User: The target is a MarR family transcriptional regulator from Halorubrum.

Target sequence: MDRINKTDFKILEALADGERNIAANIALEIDANRGYINNRFSYLLSRDLVQRVGPKERSGLYQITEKGEVAVEHKQKYINDTVDNFESFVEDRLSEQTDSG

Starting nanobody, numbered sequentially along the chain: DVQLVESGGGLVQAGGSLRLSCAASGFTFSDYNMYWGRQAPGKGREWVSGILADGGIAAYASSVKGRFTISRDNAKNTLYLQMNNLKPEDTALYYCVKDPLPADDDSTDPSAQFYWGQGTQVTVSS

Expert: None of these binders has been made or assayed, so every structure and binding effect here is a prediction.

User: How would you classify the nanobody mutant p.Gly56Asp: affinity-enhancing, affinity-reducing or neutral?

Expert: Neutral, as predicted. The mutation puts an acidic side chain into CDR2, but neither the starting design nor the mutant settles into a reliable pose, so there are no contacts to compare. The starting design remains the incumbent.

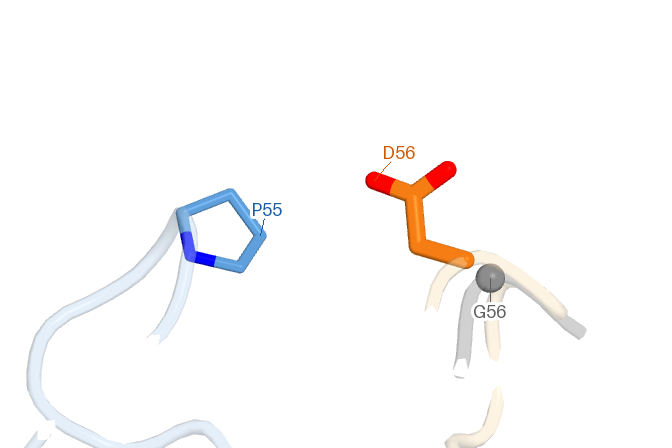
Close-up of p.Gly56Asp with target Pro55, showing the old residue in gray, the new one in orange and the target in blue. Throughout, dashed lines are the polar contacts of just the one model drawn; the discussion ignores those that don't recur across predictions.

User: What is the verdict on p.Leu101Met?

Expert: Computed to be neutral. One flexible hydrophobic side chain replaces another in CDR3, and the binding mode stays uncertain. The mutation is not kept.

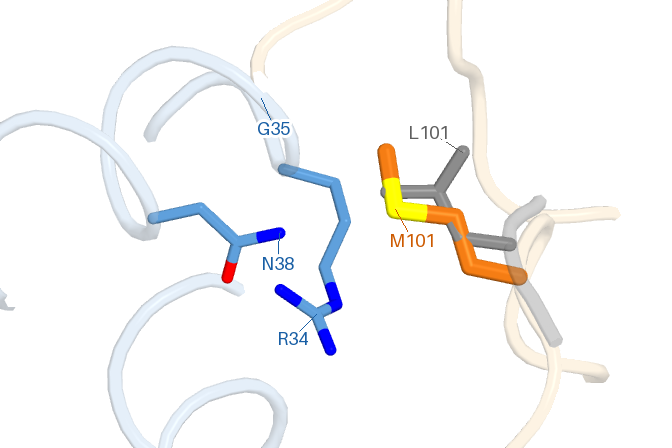
Close-up of p.Leu101Met with target Arg34, Gly35 and Asn38.

User: Does p.Ala112Glu retain less affinity than the incumbent?

Expert: No, its predicted affinity is about the same. An added negative charge in CDR3 still leaves the nanobody without a dependable placement, so the starting design stays.

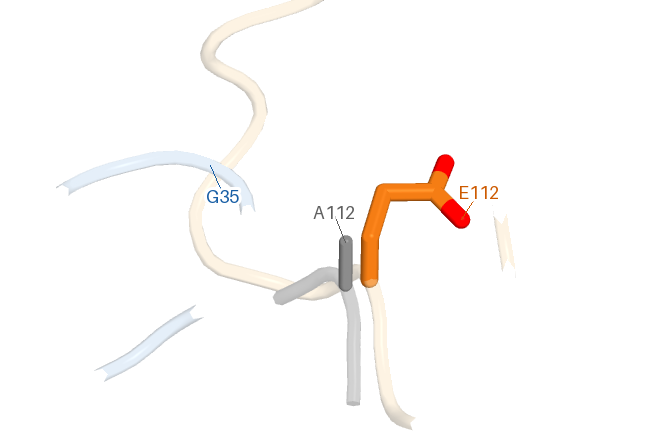
Close-up of p.Ala112Glu with target Gly35.

User: If we swap in p.Leu101Phe, does the binder hold on any differently?

Expert: Yes, it is predicted to hold on better. A credible pose appears, with Phe101 in CDR3 lying against Arg34 and Gly35 of a target helix. Glycine leaves the helix backbone exposed, and a flat ring can probably cover that surface and the neighboring arginine better than leucine or methionine can. This mutant becomes the incumbent.

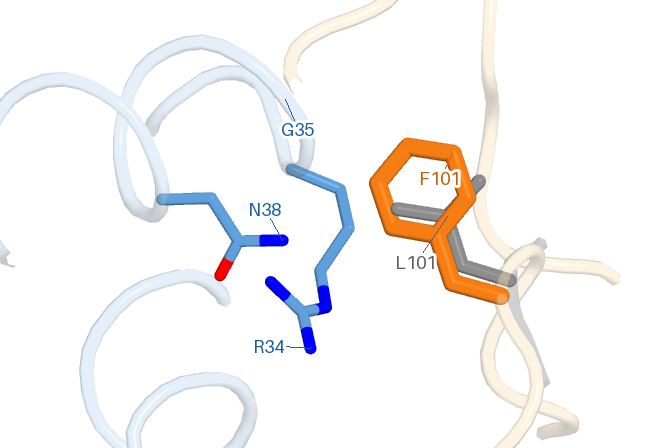
Close-up of p.Leu101Phe with target Arg34, Gly35 and Asn38.

User: How does p.Leu52Ile classify?

Expert: Affinity-enhancing, in the prediction. Leu52 in CDR2 rests against target Ile22 and Ser59. Isoleucine keeps Ile22 and trades the serine for Pro55 and Leu61, so its earlier branch seems to fit a more hydrophobic patch on these loops. Elsewhere, binder Tyr35 reaches target Ile22, and framework Lys65 forms a salt bridge with target Glu19. The incumbent now carries both Phe101 and Ile52.

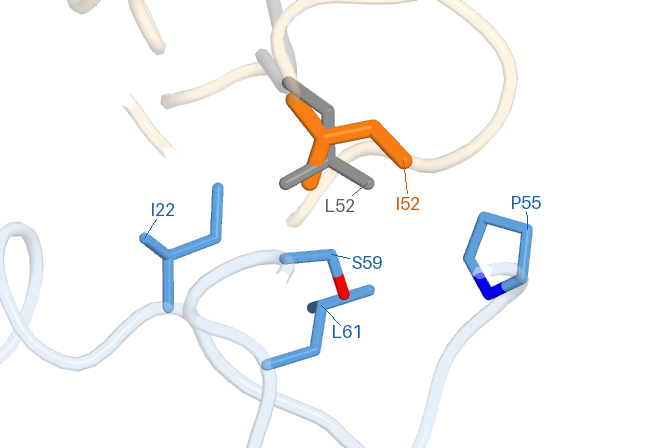
Close-up of p.Leu52Ile with target Ile22, Pro55, Ser59 and Leu61.

User: Your verdict on p.Ala103Asp?

Expert: Predicted to be strongly detrimental. Ala103 in CDR3 just grazes the target loop at Arg58, Ser59 and Gly60, whereas aspartate makes a salt bridge with target Lys56. The new ion pair does not account for the loss, but a larger, charged group may be hard to fit so near the loop. Alanine stays.

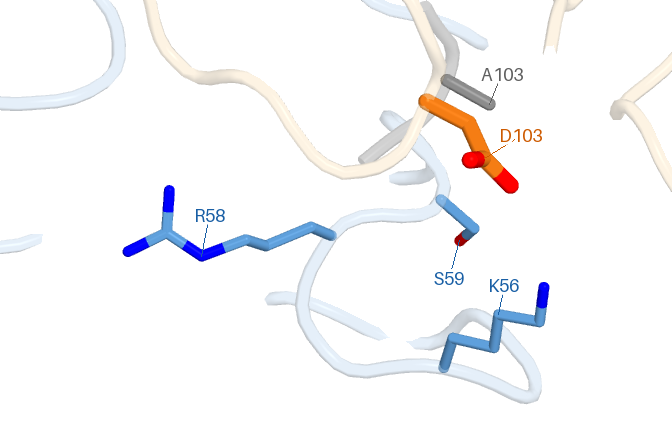
Close-up of p.Ala103Asp with target Lys56, Arg58 and Ser59.

User: Is p.Asp109Pro left with less affinity than the incumbent?

Expert: Yes, far less is predicted. Asp109 in CDR3 only brushes target Asn33 and Gly35, yet with proline there is no longer a trustworthy pose. Proline restricts the backbone and removes the charge, either of which might disturb the loop's shape. The incumbent stands.

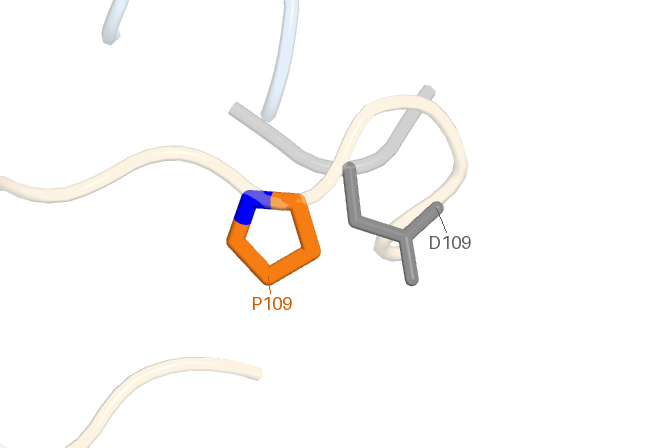
Close-up of p.Asp109Pro, with no target residue near enough to be drawn.

User: If we swap back with p.Phe101Leu, does the hold change?

Expert: Yes, the modelled hold is much weaker. The ring's packing against target Arg34 and Gly35 goes, and the binding mode becomes uncertain again. Ile52 evidently cannot make up for it, so Phe101 is kept.

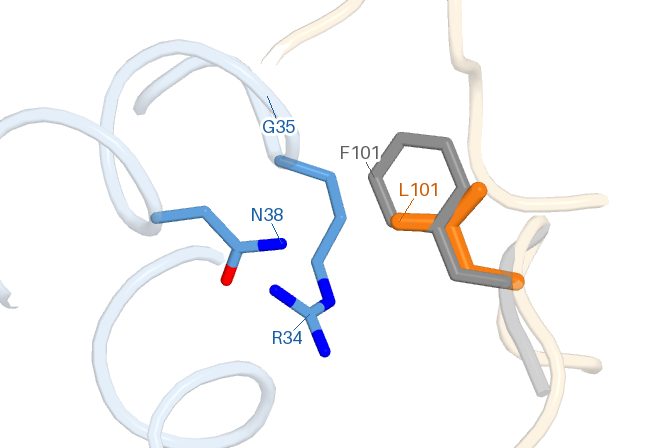
Close-up of p.Phe101Leu with target Arg34, Gly35 and Asn38.

User: Which class does p.Phe114Asp fall into?

Expert: Sharply affinity-reducing, by prediction. Phe114 in CDR3 sits against target Ala24, Ala27, Leu28 and Arg34, a largely hydrophobic helical surface. With aspartate, no reliable pose remains. A short, charged side chain presumably cannot cover that patch, even with an arginine nearby to pair with. Phenylalanine stays.

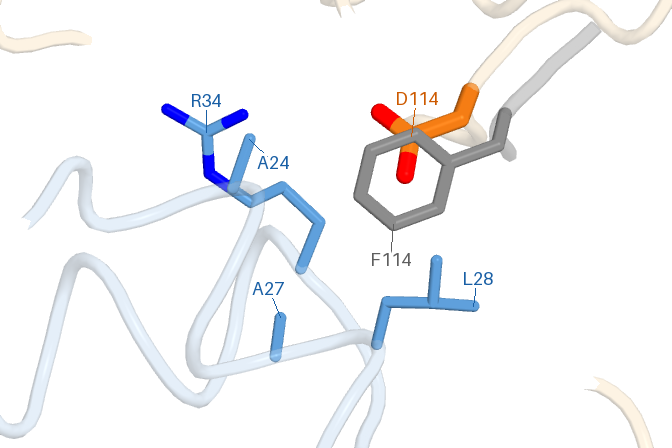
Close-up of p.Phe114Asp with target Ala24, Ala27, Leu28 and Arg34.

User: And the verdict on p.Asp109Gln?

Expert: Heavily detrimental, as computed. Glutamine keeps a faint touch on target Gly35 and loses the one on Asn33, while binder Val97 gains contact with target Leu28. These small shifts do not explain so large a drop. Since glutamine lacks proline's rigidity, aspartate's own charge or short reach may be what matters. The mutation is dropped.

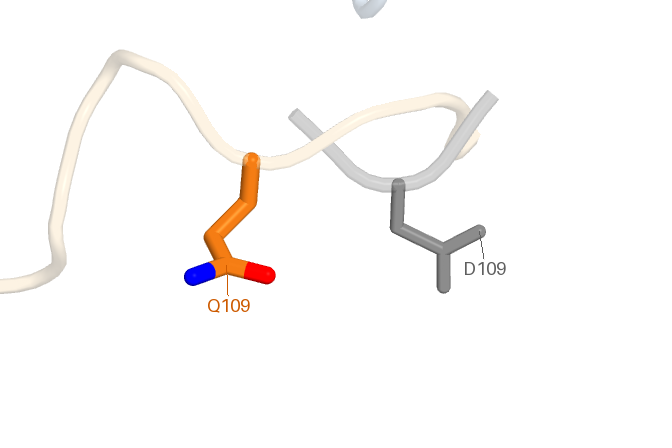
Close-up of p.Asp109Gln with the old binder laid onto the new pose and no target residue near enough to be drawn.

User: Does p.Asn33Leu keep less affinity than the incumbent?

Expert: Yes, it is expected to keep much less. The binder's Asn33, in CDR1, hydrogen-bonds to the backbone of target Ser59. Leucine is similar in size but cannot make that bond, and the mutant has no convincing placement. The target's loop backbone probably needs a polar partner here, so asparagine stays.

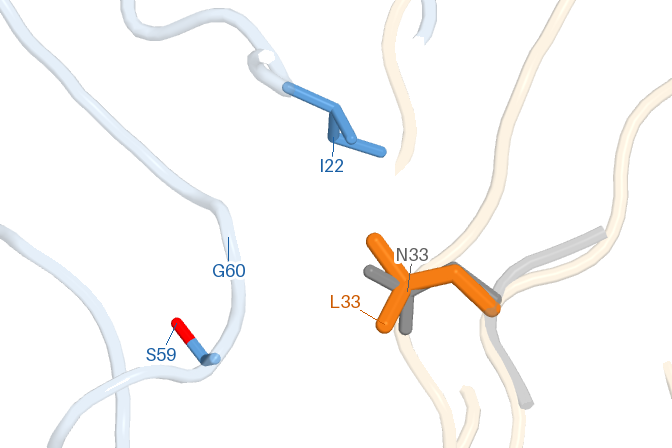
Close-up of p.Asn33Leu with target Ile22, Ser59 and Gly60.

User: With p.Ala103Leu swapped in, does the binder grip any differently?

Expert: Yes, it is predicted to lose much of its grip. Where alanine skims the target loop, leucine presses against Ser59. Binder Ile57 gains contact with target Pro55, but binder Asp106 loses its salt bridge to target Arg52. Both a charged and a hydrophobic replacement do badly at 103, which suggests that size is the problem. The incumbent is unchanged.

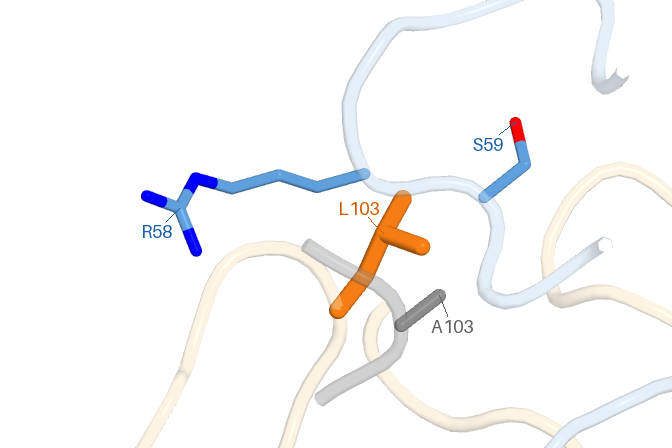
Close-up of p.Ala103Leu with target Arg58 and Ser59.

User: How would you classify p.Thr108Leu?

Expert: Strongly affinity-reducing, according to the prediction. At this CDR3 position, threonine and leucine both lie against target Asn38 and Asn39, so the contacts give no explanation. A small side chain with a hydroxyl may simply suit those polar amides better than a bulkier, greasy one. Thr108 is retained.

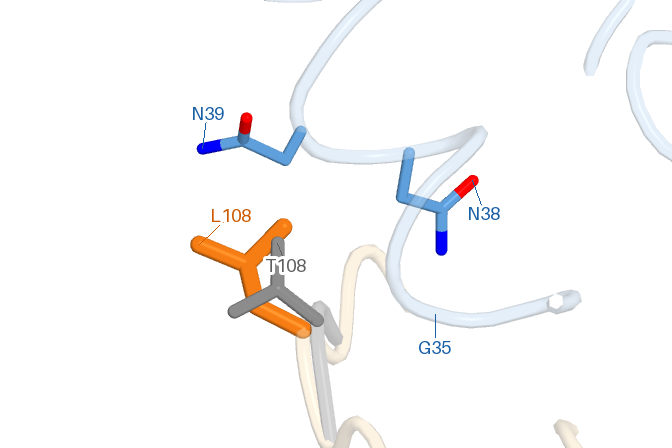
Close-up of p.Thr108Leu with target Gly35, Asn38 and Asn39.

User: What is the verdict on p.Asp109His?

Expert: Predicted to be very detrimental. Aspartate's light contacts with target Asn33 and Gly35 give way to an uncertain pose. Proline, glutamine and histidine differ widely, but all remove the negative charge. Asp109 may help organize CDR3, though that is only an inference, and it stays in the incumbent.

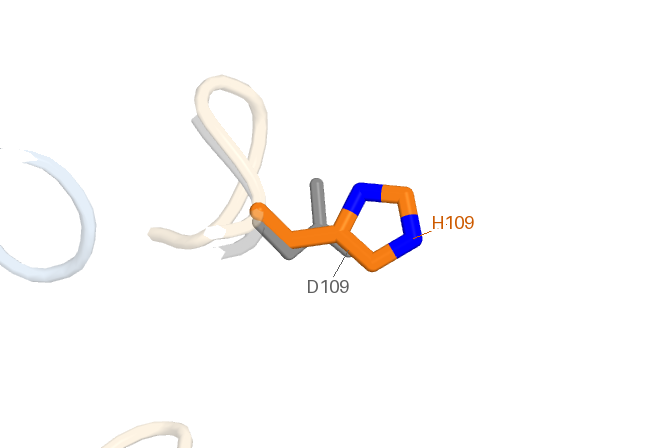
Close-up of p.Asp109His, with no target residue near enough to be drawn.

User: Does p.Phe114Tyr retain less affinity than the incumbent?

Expert: Yes, its computed affinity is far lower. Tyrosine still meets target Ala24, Leu28 and Arg34 and adds a hydrogen bond to the Ala24 backbone, but it loses Ala27. Burying the hydroxyl or making room for it may cost more than the bond returns. Together with the aspartate mutant, this points to a site that prefers a nonpolar side chain. Phe114 stays.

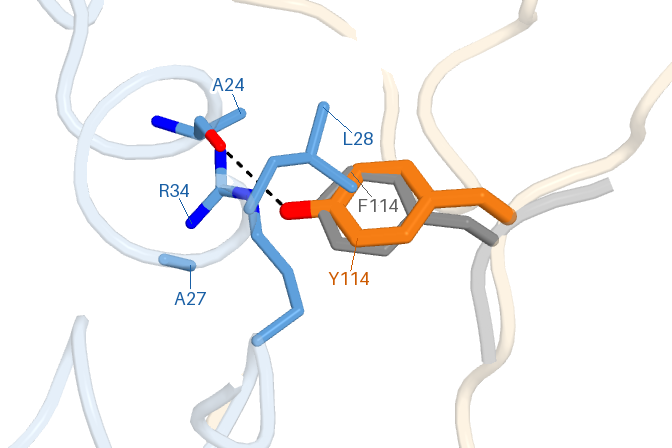
Close-up of p.Phe114Tyr with target Ala24, Ala27, Leu28 and Arg34.

User: If we swap in p.Phe101Lys, is the hold any different?

Expert: Yes, the predicted hold weakens greatly. The packing against target Arg34 and Gly35 disappears along with any reliable pose. Lysine would bring a positive charge beside the arginine, but uncharged leucine and methionine also give no clear pose, so the missing ring is the likelier common cause. Phe101 remains.

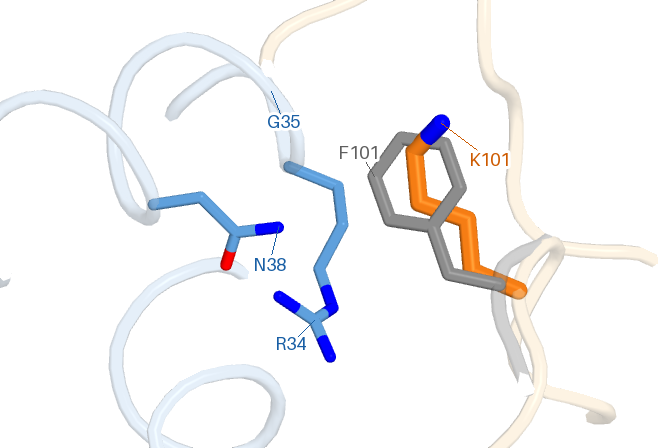
Close-up of p.Phe101Lys with target Arg34, Gly35 and Asn38.

User: How do you classify p.Tyr35Ile?

Expert: Strongly affinity-enhancing, as modelled. Tyr35 in CDR1 contacts target Ile22, Ala24, Asn25 and Leu28, while isoleucine keeps only Ala24 and Leu28. The surrounding interface adjusts. Binder Trp47 moves its hydrogen bond from target Asn25 to Glu29, and binder Ile52 lets go of target Ile22. Binder Asp99 comes against target Ala24, and binder Ala103 forms a backbone-to-backbone hydrogen bond with target Gly60.

A compact hydrophobic side chain probably lets the nanobody seat better on the helix, even though it touches less of the target itself. This mutant becomes the incumbent.

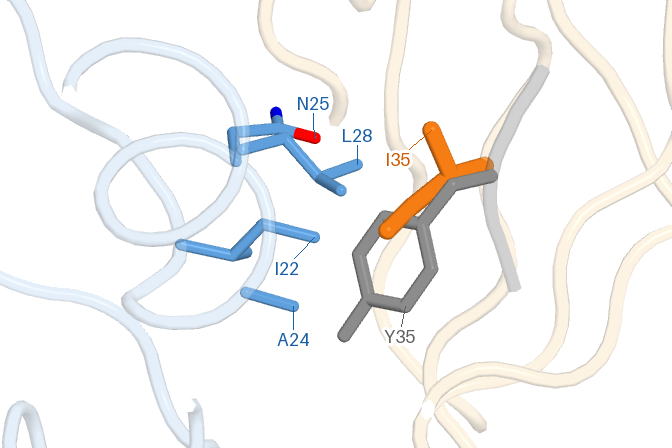
Close-up of p.Tyr35Ile with target Ile22, Ala24, Asn25 and Leu28.

User: Which design is best overall?

Expert: The mutant p.Tyr35Ile + p.Leu52Ile + p.Leu101Phe. It is predicted to bind far better than the starting design, and its interface is modelled with confidence.

Final sequence: DVQLVESGGGLVQAGGSLRLSCAASGFTFSDYNMIWGRQAPGKGREWVSGIIADGGIAAYASSVKGRFTISRDNAKNTLYLQMNNLKPEDTALYYCVKDPFPADDDSTDPSAQFYWGQGTQVTVSS

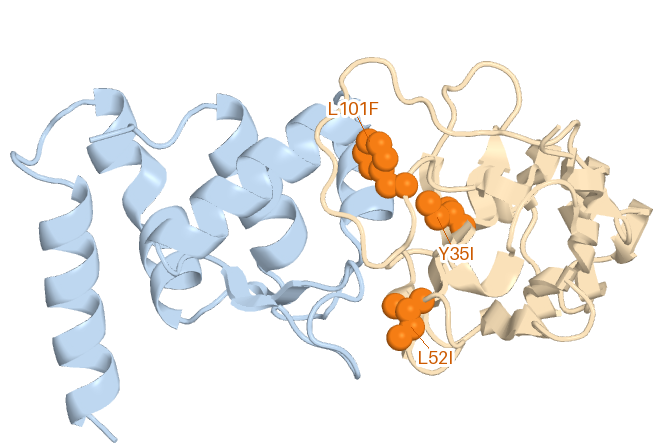
The whole final complex, with the target in pale blue, the binder in pale orange and the side chains that differ from the start as orange spheres.

User: What does this target want from a binder?

Expert: The predictions favor well-fitted nonpolar side chains on its helices. The binder needs an aromatic ring at 101 against target Arg34 and Gly35, phenylalanine at 114 on the Ala24, Ala27 and Leu28 patch, and a compact isoleucine at 35 beside it. On the target's loops, isoleucine at binder position 52 suits Pro55 and Leu61.

Polar contacts surround this packing. Binder Asn33 bonds to the backbone of target Ser59, and a small alanine at 103 lies against Gly60, backbone to backbone. In CDR3, Thr108 and Asp109 are worth keeping, although their contacts do not show why. The final model also has salt bridges from binder Lys65 to target Glu19, Asp99 to Arg34, and Asp106 to Arg52 and Arg58, plus binder Trp47 against the Asn25 to Glu29 stretch. None of these four binder residues is mutated here, so their individual worth is unknown.

The predictions argue against bulk at binder positions 35 and 103, polar groups at 114, leucine at 33 or 108, and losing the ring at 101 or the aspartate at 109. A new salt bridge or hydrogen bond is not enough to justify a mutation, since fit appears to count for more.